# Design review: a nanobody against a DUF2922 domain-containing protein

The most distinctive feature of this site is a phenylalanine on a loop of the target, with a methionine just before it in the sequence. Around it lie leucines and an isoleucine from neighboring strands and a helix, so much of the surface facing the binder is greasy. The target is a DUF2922 domain-containing protein from Lacticaseibacillus, and the binder is a nanobody of 117 residues. Nothing here was tested at the bench: the structures are models, and each verdict on binding is a computed prediction.

Target sequence: MNDSVQLRLIFATSDGARRTLSLSNISAKPSAETAEALMTTIANTNMFVSKGVVLYARPLEAWYVATTVEQIYQA

Starting nanobody sequence: QVQLVESGGGLVQAGGSLRLSCAASGIIGDFFFTAWYRQDPGKQRALVARIFNADFPSYDDSVKGRFTISRDNAKNTVHLQMNSLKPEDTAVYYCNALGVVDLRNYWGQGTQVTVSS

Backbone model:
């Protein structure tokens, strides 16, 4: 059983680039509302600065990422 | 059902070291921020150290250079290495984590750290 989910969160940096934060092995799919609130919490955290650039300055997008595997043969 | 369990507290002489551990009973990937707080008698809990995922540690100024927070996702544990302990570090220390699925804060039961002069 694999109840894990990957959540891909996309932010604008303070200098206008796009930066992805991936959260793997999450036990369930958070709602869009919860994902937005999480991203807002991250954006309001002042510990994510590198060389004067805020890495997670503004939430842009959130995605669930799923991988499907199908067995097509067995002896 | 998420549970956080602290260990590693105790009595130590000033200048000594302790390593606090926090074991999570759920999938640690559900916790984005993990942190250690302290509580002095009659006061509110205060942030000591926080770590984002396994990167980006942040510390209260009073412990910078002496304490190190780390997170081991494979073992579902968070640690606080406390070096150069001072009597002022005496407090109950609590493990804290933010659940990314539900945005709830989870707390451990606390572990006592006592530093004698």
């Amino acid at each position: 059983m694999n109840d894990s989910v990957q959540l891909r969160l996309i932010f604008a940096t303070s200098d206008g680039a796009r930066r992805t934060l991936s959260l793997s092995n999450i036990s369930a799919k958070p709602s869009a509302e919860t994902a937005e609130a999480l991203m807002t919490t991250i954006a309001n955290t002042n510990m994510f600065v590198s060389k004067g650039v805020v890495l997670y300055a503004r939430p842009l997008e959130a995605w669930y990422v799923a991988t499907t595997v199908e067995q097509i043969y067995q002896a | 059902q998420v549970q956080l369990v602290e260990s590693g507290g105790g009595l130590v002489q000033a200048g000594g070291s302790l390593r606090l551990s926090c074991a999570a009973s759920g999938i640690i990937g559900d916790f984005f921020f993990t942190a250690w707080y302290r509580q002095d008698p009659g006061k509110q809990r205060a942030l000591v150290a926080r770590i984002f995922n396994a990167d980006f540690p942040s510390y209260d100024d009073s412990v910078k250079g002496r304490f190190t927070i780390s997170r081991d996702n494979a073992k579902n544990t968070v640690h606080l290495q406390m070096n150069s302990l001072k009597p002022e570090d005496t407090a109950v220390y609590y493990c804290n984590a933010l659940g990314v699925v539900d945005l709830r804060n989870y707390w451990g039961q606390g572990t006592q750290v006592t530093v004698s002069s």

## The site and the starting interface

Residues are numbered sequentially along each chain shown. The target's distinctive phenylalanine is F48, and the methionine before it is M47. Strand residues L21 and L23 and helix residues L38 and I42 supply more nonpolar surface. At another edge, N25, I26, S27, A28 and P30 mix polar groups with small or greasy ones.

In the starting model, binder CDR1 residue F32 covered target L23, L38 and I42, while F33 touched T45 and F48. D30 hydrogen-bonded to S27, including its backbone, and I27 lay against the same serine. From CDR2, F52 reached L21 and F48, and F56 met F48 and L55. In CDR3, V100 touched L23, V101 touched A28, and L103 sat against A37 and L38. This starting design was the first reference.

## CDR2 beside the F48 loop

The first candidate carried one CDR2 mutation, F52->T, and it ranked worse than the reference. F52 had rested against target L21 and F48. Threonine is smaller, has no ring and carries a polar hydroxyl, so it probably covered that greasy pair less well. The new side chain could not be placed with confidence, which leaves its actual contacts unknown. The reference stayed as it was.

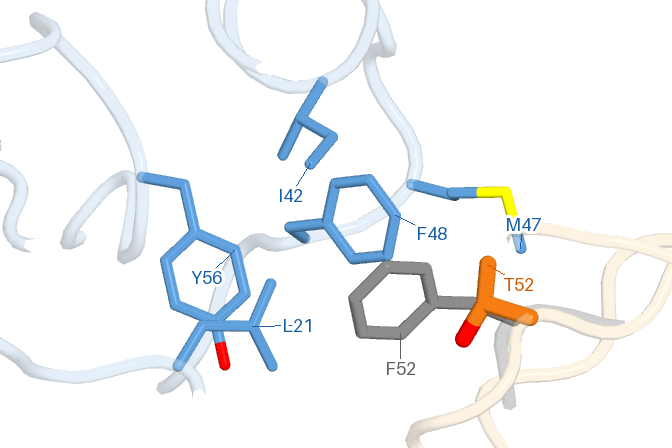
Close-up of F52->T laid onto the reference's pose, with the old side chain gray, the new one orange and target residues L21, I42, M47, F48 and Y56 blue. Each close-up shows one of several predicted models, with close polar atoms joined by dashes; only those that persist from model to model count as bonds in the text.

The next candidate combined F33->W in CDR1, N53->F in CDR2 and V101->L in CDR3. Its predicted binding was weaker, and it was not carried forward. In the reference, F33 touched target T45 and F48, V101 touched A28, and N53 had no steady partner. All three replacements were larger and nonpolar or aromatic, yet the model gave no reliable placement for any of them. The contacts therefore do not explain the loss, and the mutations cannot be judged separately.

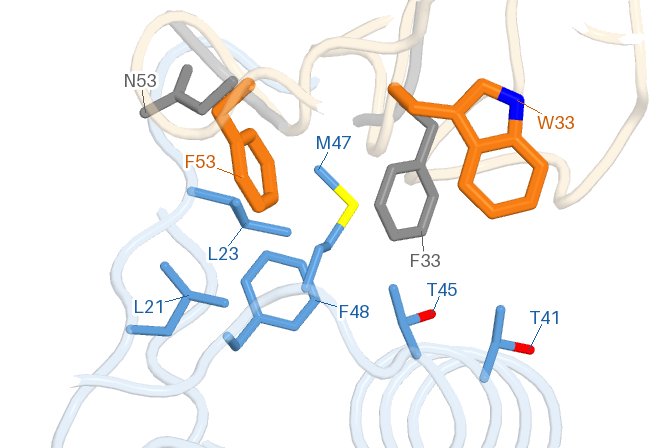
Close-up of F33->W and N53->F laid onto the reference's pose, with target residues L21, L23, T41, T45, M47 and F48.

Another triple change kept F33 and joined N53->F and F56->I in CDR2 to V101->L in CDR3. The calculation disfavored it, so the reference held. F56 had lain against target F48 and L55; isoleucine is also greasy but lacks the aromatic ring, which may have cost contact with F48. That is only a possibility, because the new contacts were again unresolved and three mutations arrived together.

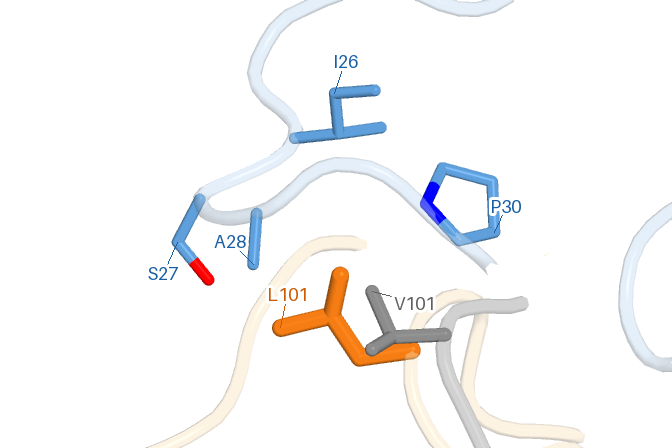
Close-up of V101->L, with target residues I26, S27, A28 and P30.

F33->W, A54->N and V101->L came next, spread over CDR1, CDR2 and CDR3. This candidate ranked level with the reference and did not replace it. W33 lost the steady contacts that F33 had made with target T45 and F48, and the unchanged F52 let go of L21. In exchange, L101 kept A28 and added P30, N54 brushed L21 and S22, and the unchanged N53 reached L23 and hydrogen-bonded to the backbone of S24. The gains and losses may have roughly offset each other.

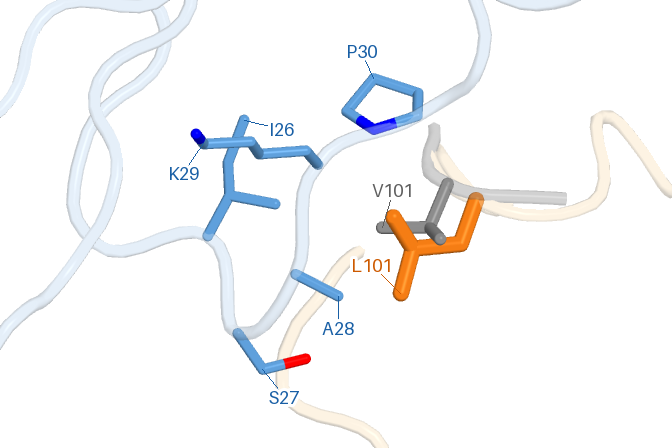
Close-up of V101->L, with target residues I26, S27, A28, K29 and P30.

## CDR1 and CDR3 around N25 to S27

The following candidate paired G29->L in CDR1 with V100->D and L103->W in CDR3. It was predicted to be harmful, and the reference was kept. G29 had only grazed target S24, N25 and I26, whereas V100 rested on L23 and L103 on A37 and L38. Aspartate put a negative charge where a greasy side chain had faced a leucine, a plausible source of trouble. None of the new side chains had a dependable position, however, so the larger residues at 29 and 103 may also have contributed.

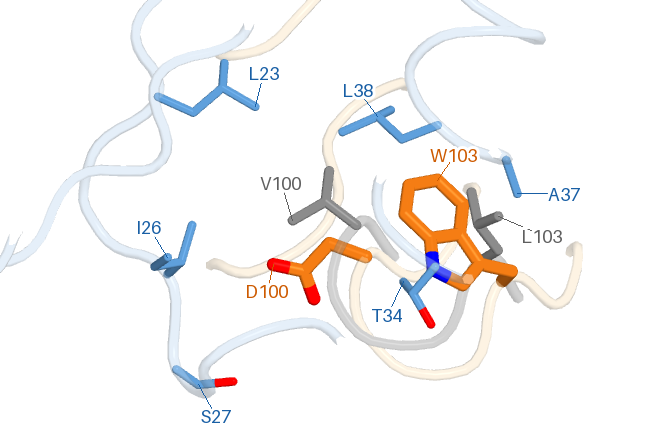
Close-up of V100->D and L103->W, with target residues L23, I26, S27, T34, A37 and L38.

D30->I in CDR1, R50->S in CDR2 and L98->D in CDR3 were then tried together. The candidate ranked worse and was set aside. D30 had hydrogen-bonded to target S27 and its backbone; an isoleucine side chain cannot form hydrogen bonds, so that link was probably lost. R50 had made slight contact with M47, and L98 had no steady partner. The altered residues were not placed reliably, and their separate effects remain unknown.

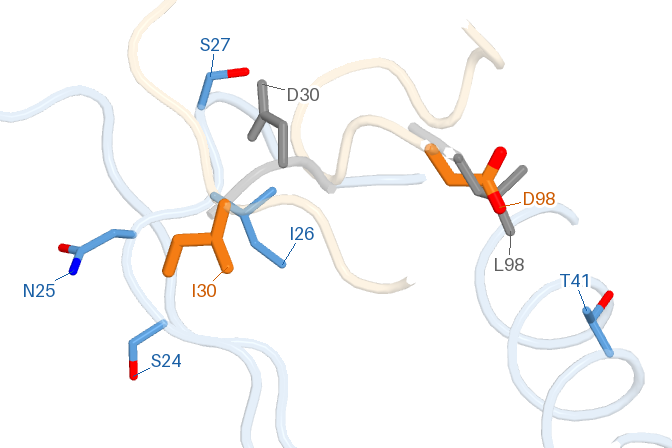
Close-up of D30->I and L98->D laid onto the reference's pose, with target residues S24, N25, I26, S27 and T41.

G29->S was a single CDR1 mutation, and the calculation found it harmless: the candidate ranked about the same as the reference, which was retained. Glycine had only skimmed target S24, N25 and I26. Serine settled against N25, and its side chain hydrogen-bonded to that residue's backbone. The contacts do not show why this apparent gain left the ranking unmoved.

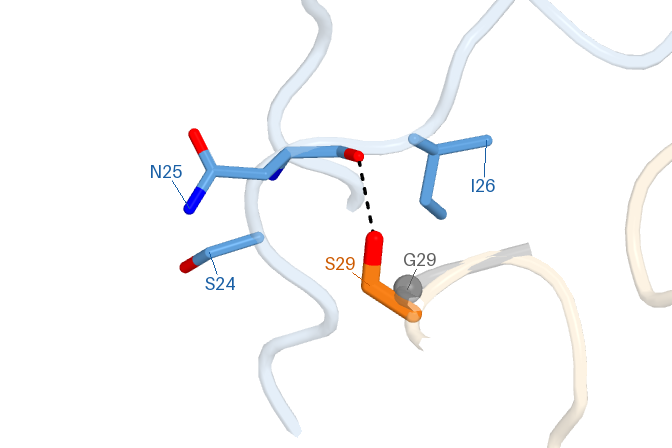
Close-up of G29->S, with target residues S24, N25 and I26.

A further candidate changed D30->S and F33->L in CDR1 and F52->Y in CDR2. Its predicted binding was weaker, and the reference did not change. Serine can still hydrogen-bond but lacks the charge D30 brought to target S27. Leucine has no ring to set against T45 and F48, while tyrosine adds a hydroxyl where F52 had met L21 and F48. Any of these could have hurt, but the modelled positions were too uncertain to choose among them.

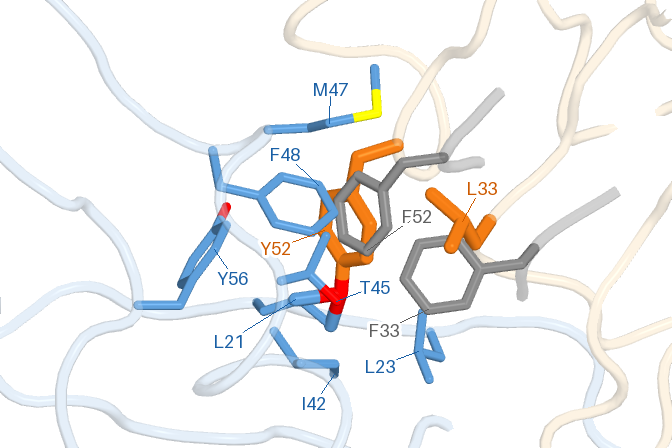
Close-up of F33->L and F52->Y, with target residues L21, L23, I42, T45, M47, F48 and Y56.

## Position 52 and the tip of CDR3

F52->A returned to CDR2 as a single mutation. It ranked better than the reference and replaced it. Phenylalanine had touched target L21 and F48; alanine kept F48 and gave up L21. Nearby, F32 moved from L38 to F48, and R50 gained contact with M47. A likely reading is that a small, nonpolar residue let its neighbors share the M47 and F48 surface. Small size alone is not a sufficient rule, since the more polar threonine had fared worse here.

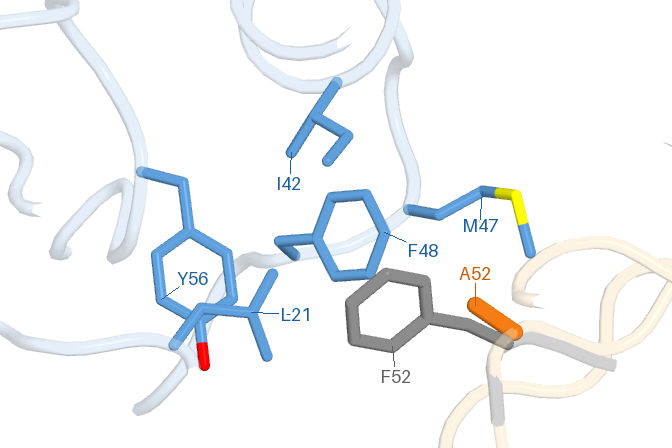
Close-up of F52->A, with target residues L21, I42, M47, F48 and Y56.

With A52 now in the reference, the next candidate added G29->S in CDR1 and V100->I with V101->L in CDR3. The calculation favored the trio, and all three mutations were carried forward. S29 sat against target N25. At position 100, valine had touched L23 and L38; isoleucine kept L38 and exchanged L23 for I26. L101 kept A28 and added I26 and P30. Elsewhere, F32 regained L38, N53 reached L23 and F56 reached Y56, while F33 lost I42.

The two larger nonpolar CDR3 side chains probably covered more of the target's greasy edge. Still, the three mutations came together, so the improvement cannot be assigned to any one of them. G29->S alone had been neutral in the earlier reference.

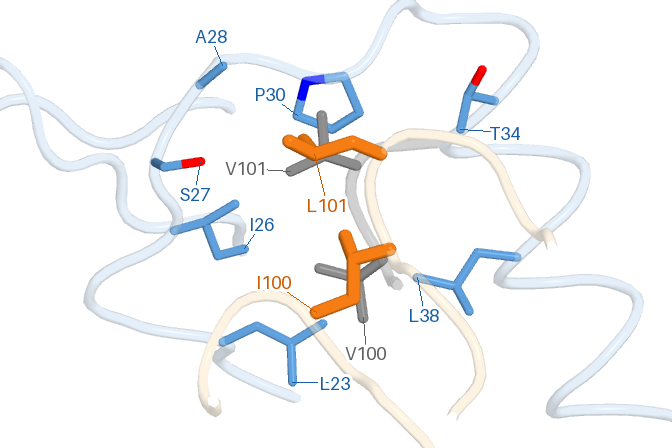
Close-up of V100->I and V101->L, with target residues L23, I26, S27, A28, P30, T34 and L38.

## The aromatic residues of CDR1 and CDR2

F33->W in CDR1 was next combined with A54->N and F56->I in CDR2. This candidate ranked far worse, leaving the reference in place. F33 had touched target T45, M47 and F48, but W33 held only T45. F56 had covered F48, L55 and Y56, while I56 merely brushed M47. N54 gained L21, and the unchanged D30 lost its packing against S27. The retreat of two aromatic residues from F48 probably outweighed the new contact, though the trio alone does not divide the blame.

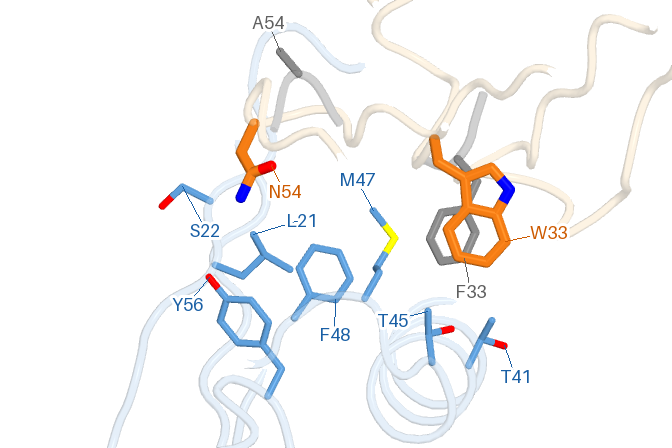
Close-up of F33->W and A54->N, with target residues L21, S22, T41, T45, M47, F48 and Y56.

F56->I was then examined alone in CDR2, and it ranked worse, so F56 remained. Isoleucine still touched target F48 but lost L55 and Y56, and D30 again gave up its packing against S27. The smaller side chain, without a ring, probably covered too little of this patch.

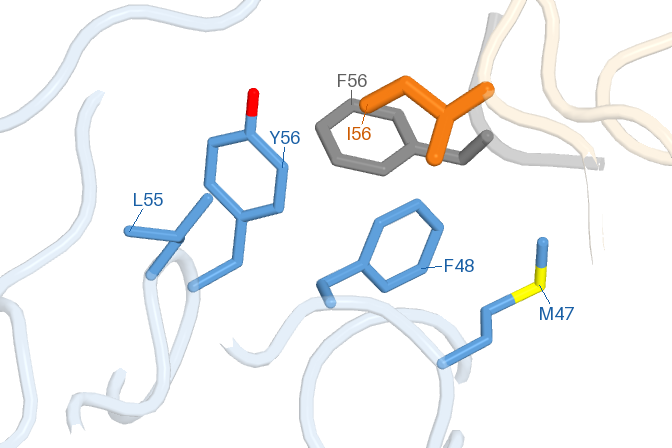
Close-up of F56->I, with target residues M47, F48, L55 and Y56.

In CDR1, F32->L was also tested alone. Predicted binding was far weaker, and the mutation was rejected. F32 had spanned target L21, L23, L38, I42 and F48; leucine kept the middle three but lost L21 and F48. F56 also lost Y56, and I100 traded L38 for L23. Leucine is greasy too, so the likely deficit was the size and aromatic ring needed to cover the whole patch.

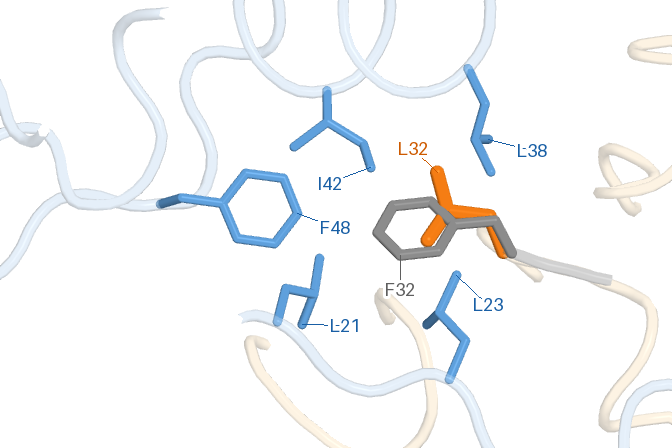
Close-up of F32->L, with target residues L21, L23, L38, I42 and F48.

F33->W followed as a lone CDR1 mutation. It was predicted to be harmful, and the reference was unchanged. Tryptophan kept target T45 and gained T41, but it lost M47 and F48. I100 picked up L23, while S58 lost M47. Trading two large nonpolar partners for a threonine probably weakened this part of the interface, even though the new residue was itself a larger aromatic.

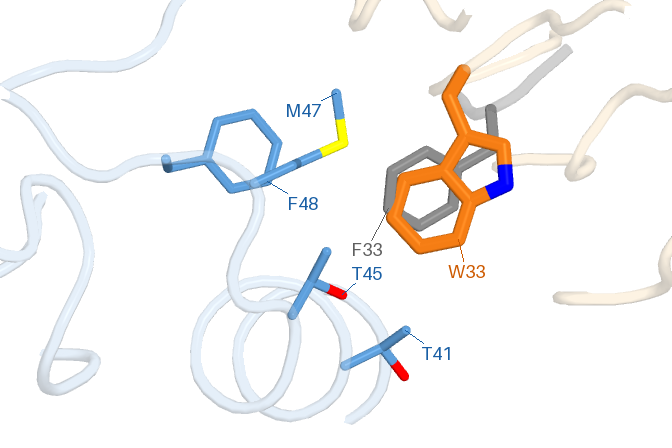
Close-up of F33->W, with target residues T41, T45, M47 and F48.

P57->T altered CDR2 at a residue with no steady target contact. The candidate ranked about level with the reference and was not adopted. Threonine made only slight contact with target M47, and F56 lost Y56. The near-tie fits a position at the margin of the interface.

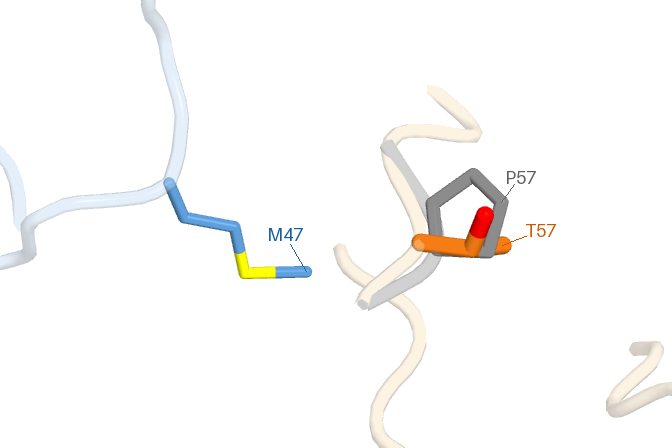
Close-up of P57->T, with target residue M47.

## CDR3 against the A28 to P30 loop

L101->R was a single mutation in CDR3, and it ranked far worse; L101 was kept. Leucine had lain against target I26, A28 and P30, all nonpolar. Arginine brought a positive charge and a longer, polar side chain, which probably suited that surface poorly. The model could not position it reliably, so there is no clear picture of where it went.

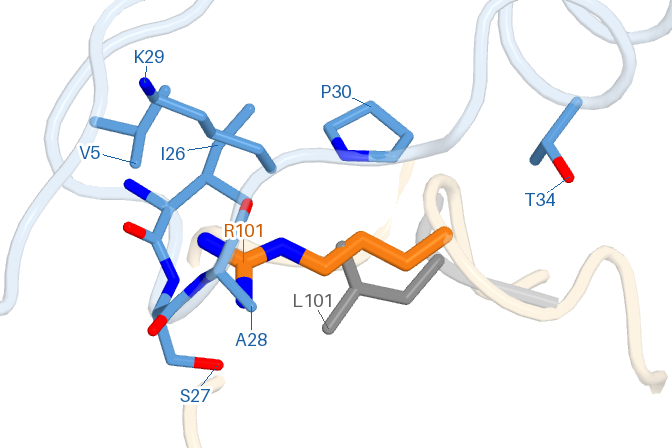
Close-up of L101->R laid onto the reference's pose, with target residues V5, I26, S27, A28, K29, P30 and T34.

The next candidate joined F33->V in CDR1, S58->P in CDR2 and L101->I in CDR3. The calculation strongly disfavored it, and the reference survived. F33 had served target T45, M47 and F48; S58 had touched M47; L101 had covered I26, A28 and P30. Valine is much smaller than phenylalanine and has no ring, a likely weakness beside F48. Since none of the replacements was placed with confidence, the effects of P58 and I101 cannot be separated from it.

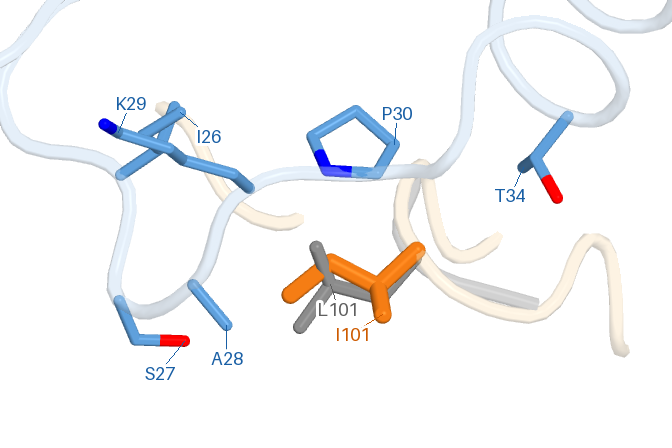
Close-up of L101->I, with target residues I26, S27, A28, K29, P30 and T34.

F33->W in CDR1, N53->F in CDR2 and L103->G in CDR3 formed another trio. It ranked far worse, and the reference was retained. W33 kept target T45 but lost M47 and F48. F53 held on to L23, just as N53 had. L103 had covered T34, A37 and L38, whereas G103 only skimmed T34.

L98 gained L38 and T41, and I100 gained L23, but F32 lost F48, F56 lost Y56 and S58 lost M47. Glycine has no side chain with which to cover the helix, a probable contributor. F33->W had already ranked worse alone, so the damage cannot be pinned on position 103.

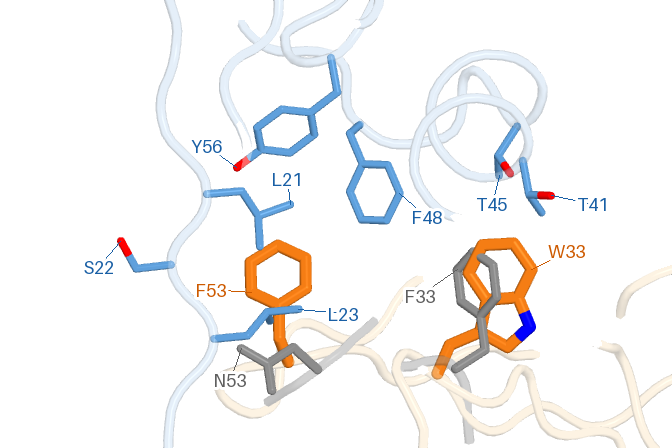
Close-up of F33->W and N53->F, with target residues L21, S22, L23, T41, T45, F48 and Y56.

The best design overall was therefore the reference carrying G29->S, F52->A, V100->I and V101->L. It ranked far better than the starting design, and its modelled interface is held with moderate confidence.

Final nanobody sequence: QVQLVESGGGLVQAGGSLRLSCAASGIISDFFFTAWYRQDPGKQRALVARIANADFPSYDDSVKGRFTISRDNAKNTVHLQMNSLKPEDTAVYYCNALGILDLRNYWGQGTQVTVSS

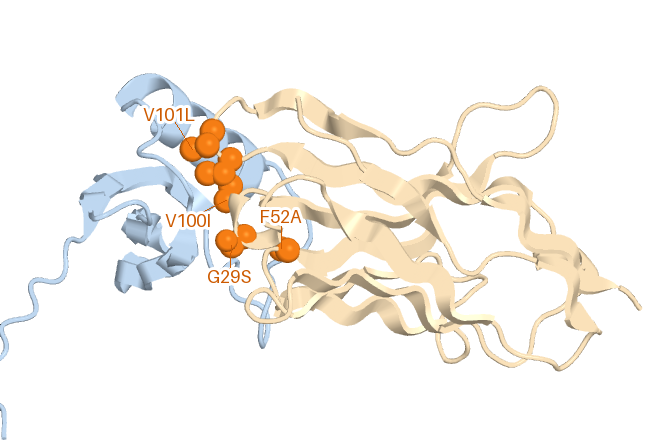
The whole final complex, with the target pale blue, the binder pale orange and the side chains that differ from the start shown as orange spheres.

## What this target wants from a binder

The predictions favor large aromatic side chains at binder positions 32, 33 and 56, where they cover the greasy surface around target F48. Phenylalanine was the best residue tried at each. F32->L and F56->I were disfavored as single mutations, and so was F33->W, which shows that a bigger ring is not automatically a better one. Leucine and valine at position 33 appeared only in losing combinations.

Position 52 calls for something different. Alanine outranked phenylalanine there, while threonine ranked below it, so the predictions favor a residue both small and nonpolar. Tyrosine also ranked worse, but in company with other mutations.

CDR3 should bring nonpolar side chains. Leucine at 101 suits target I26, A28 and P30, and the charged arginine is best avoided. Isoleucine at 100 belongs to the favored combination, though its own share is unknown. Leucine at 103 covers T34, A37 and L38; tryptophan and glycine there appeared only in weaker candidates, alongside other mutations.

At the polar edge, keeping D30 to hydrogen-bond with target S27 is the cautious choice, since both of its replacements came in losing groups. Serine at 29 looks acceptable, not clearly beneficial by itself. Phenylalanine at 53 never appeared in an improved candidate, but it was never tried alone. Position 57 tolerated threonine without a clear change and seems a less promising place to seek gains.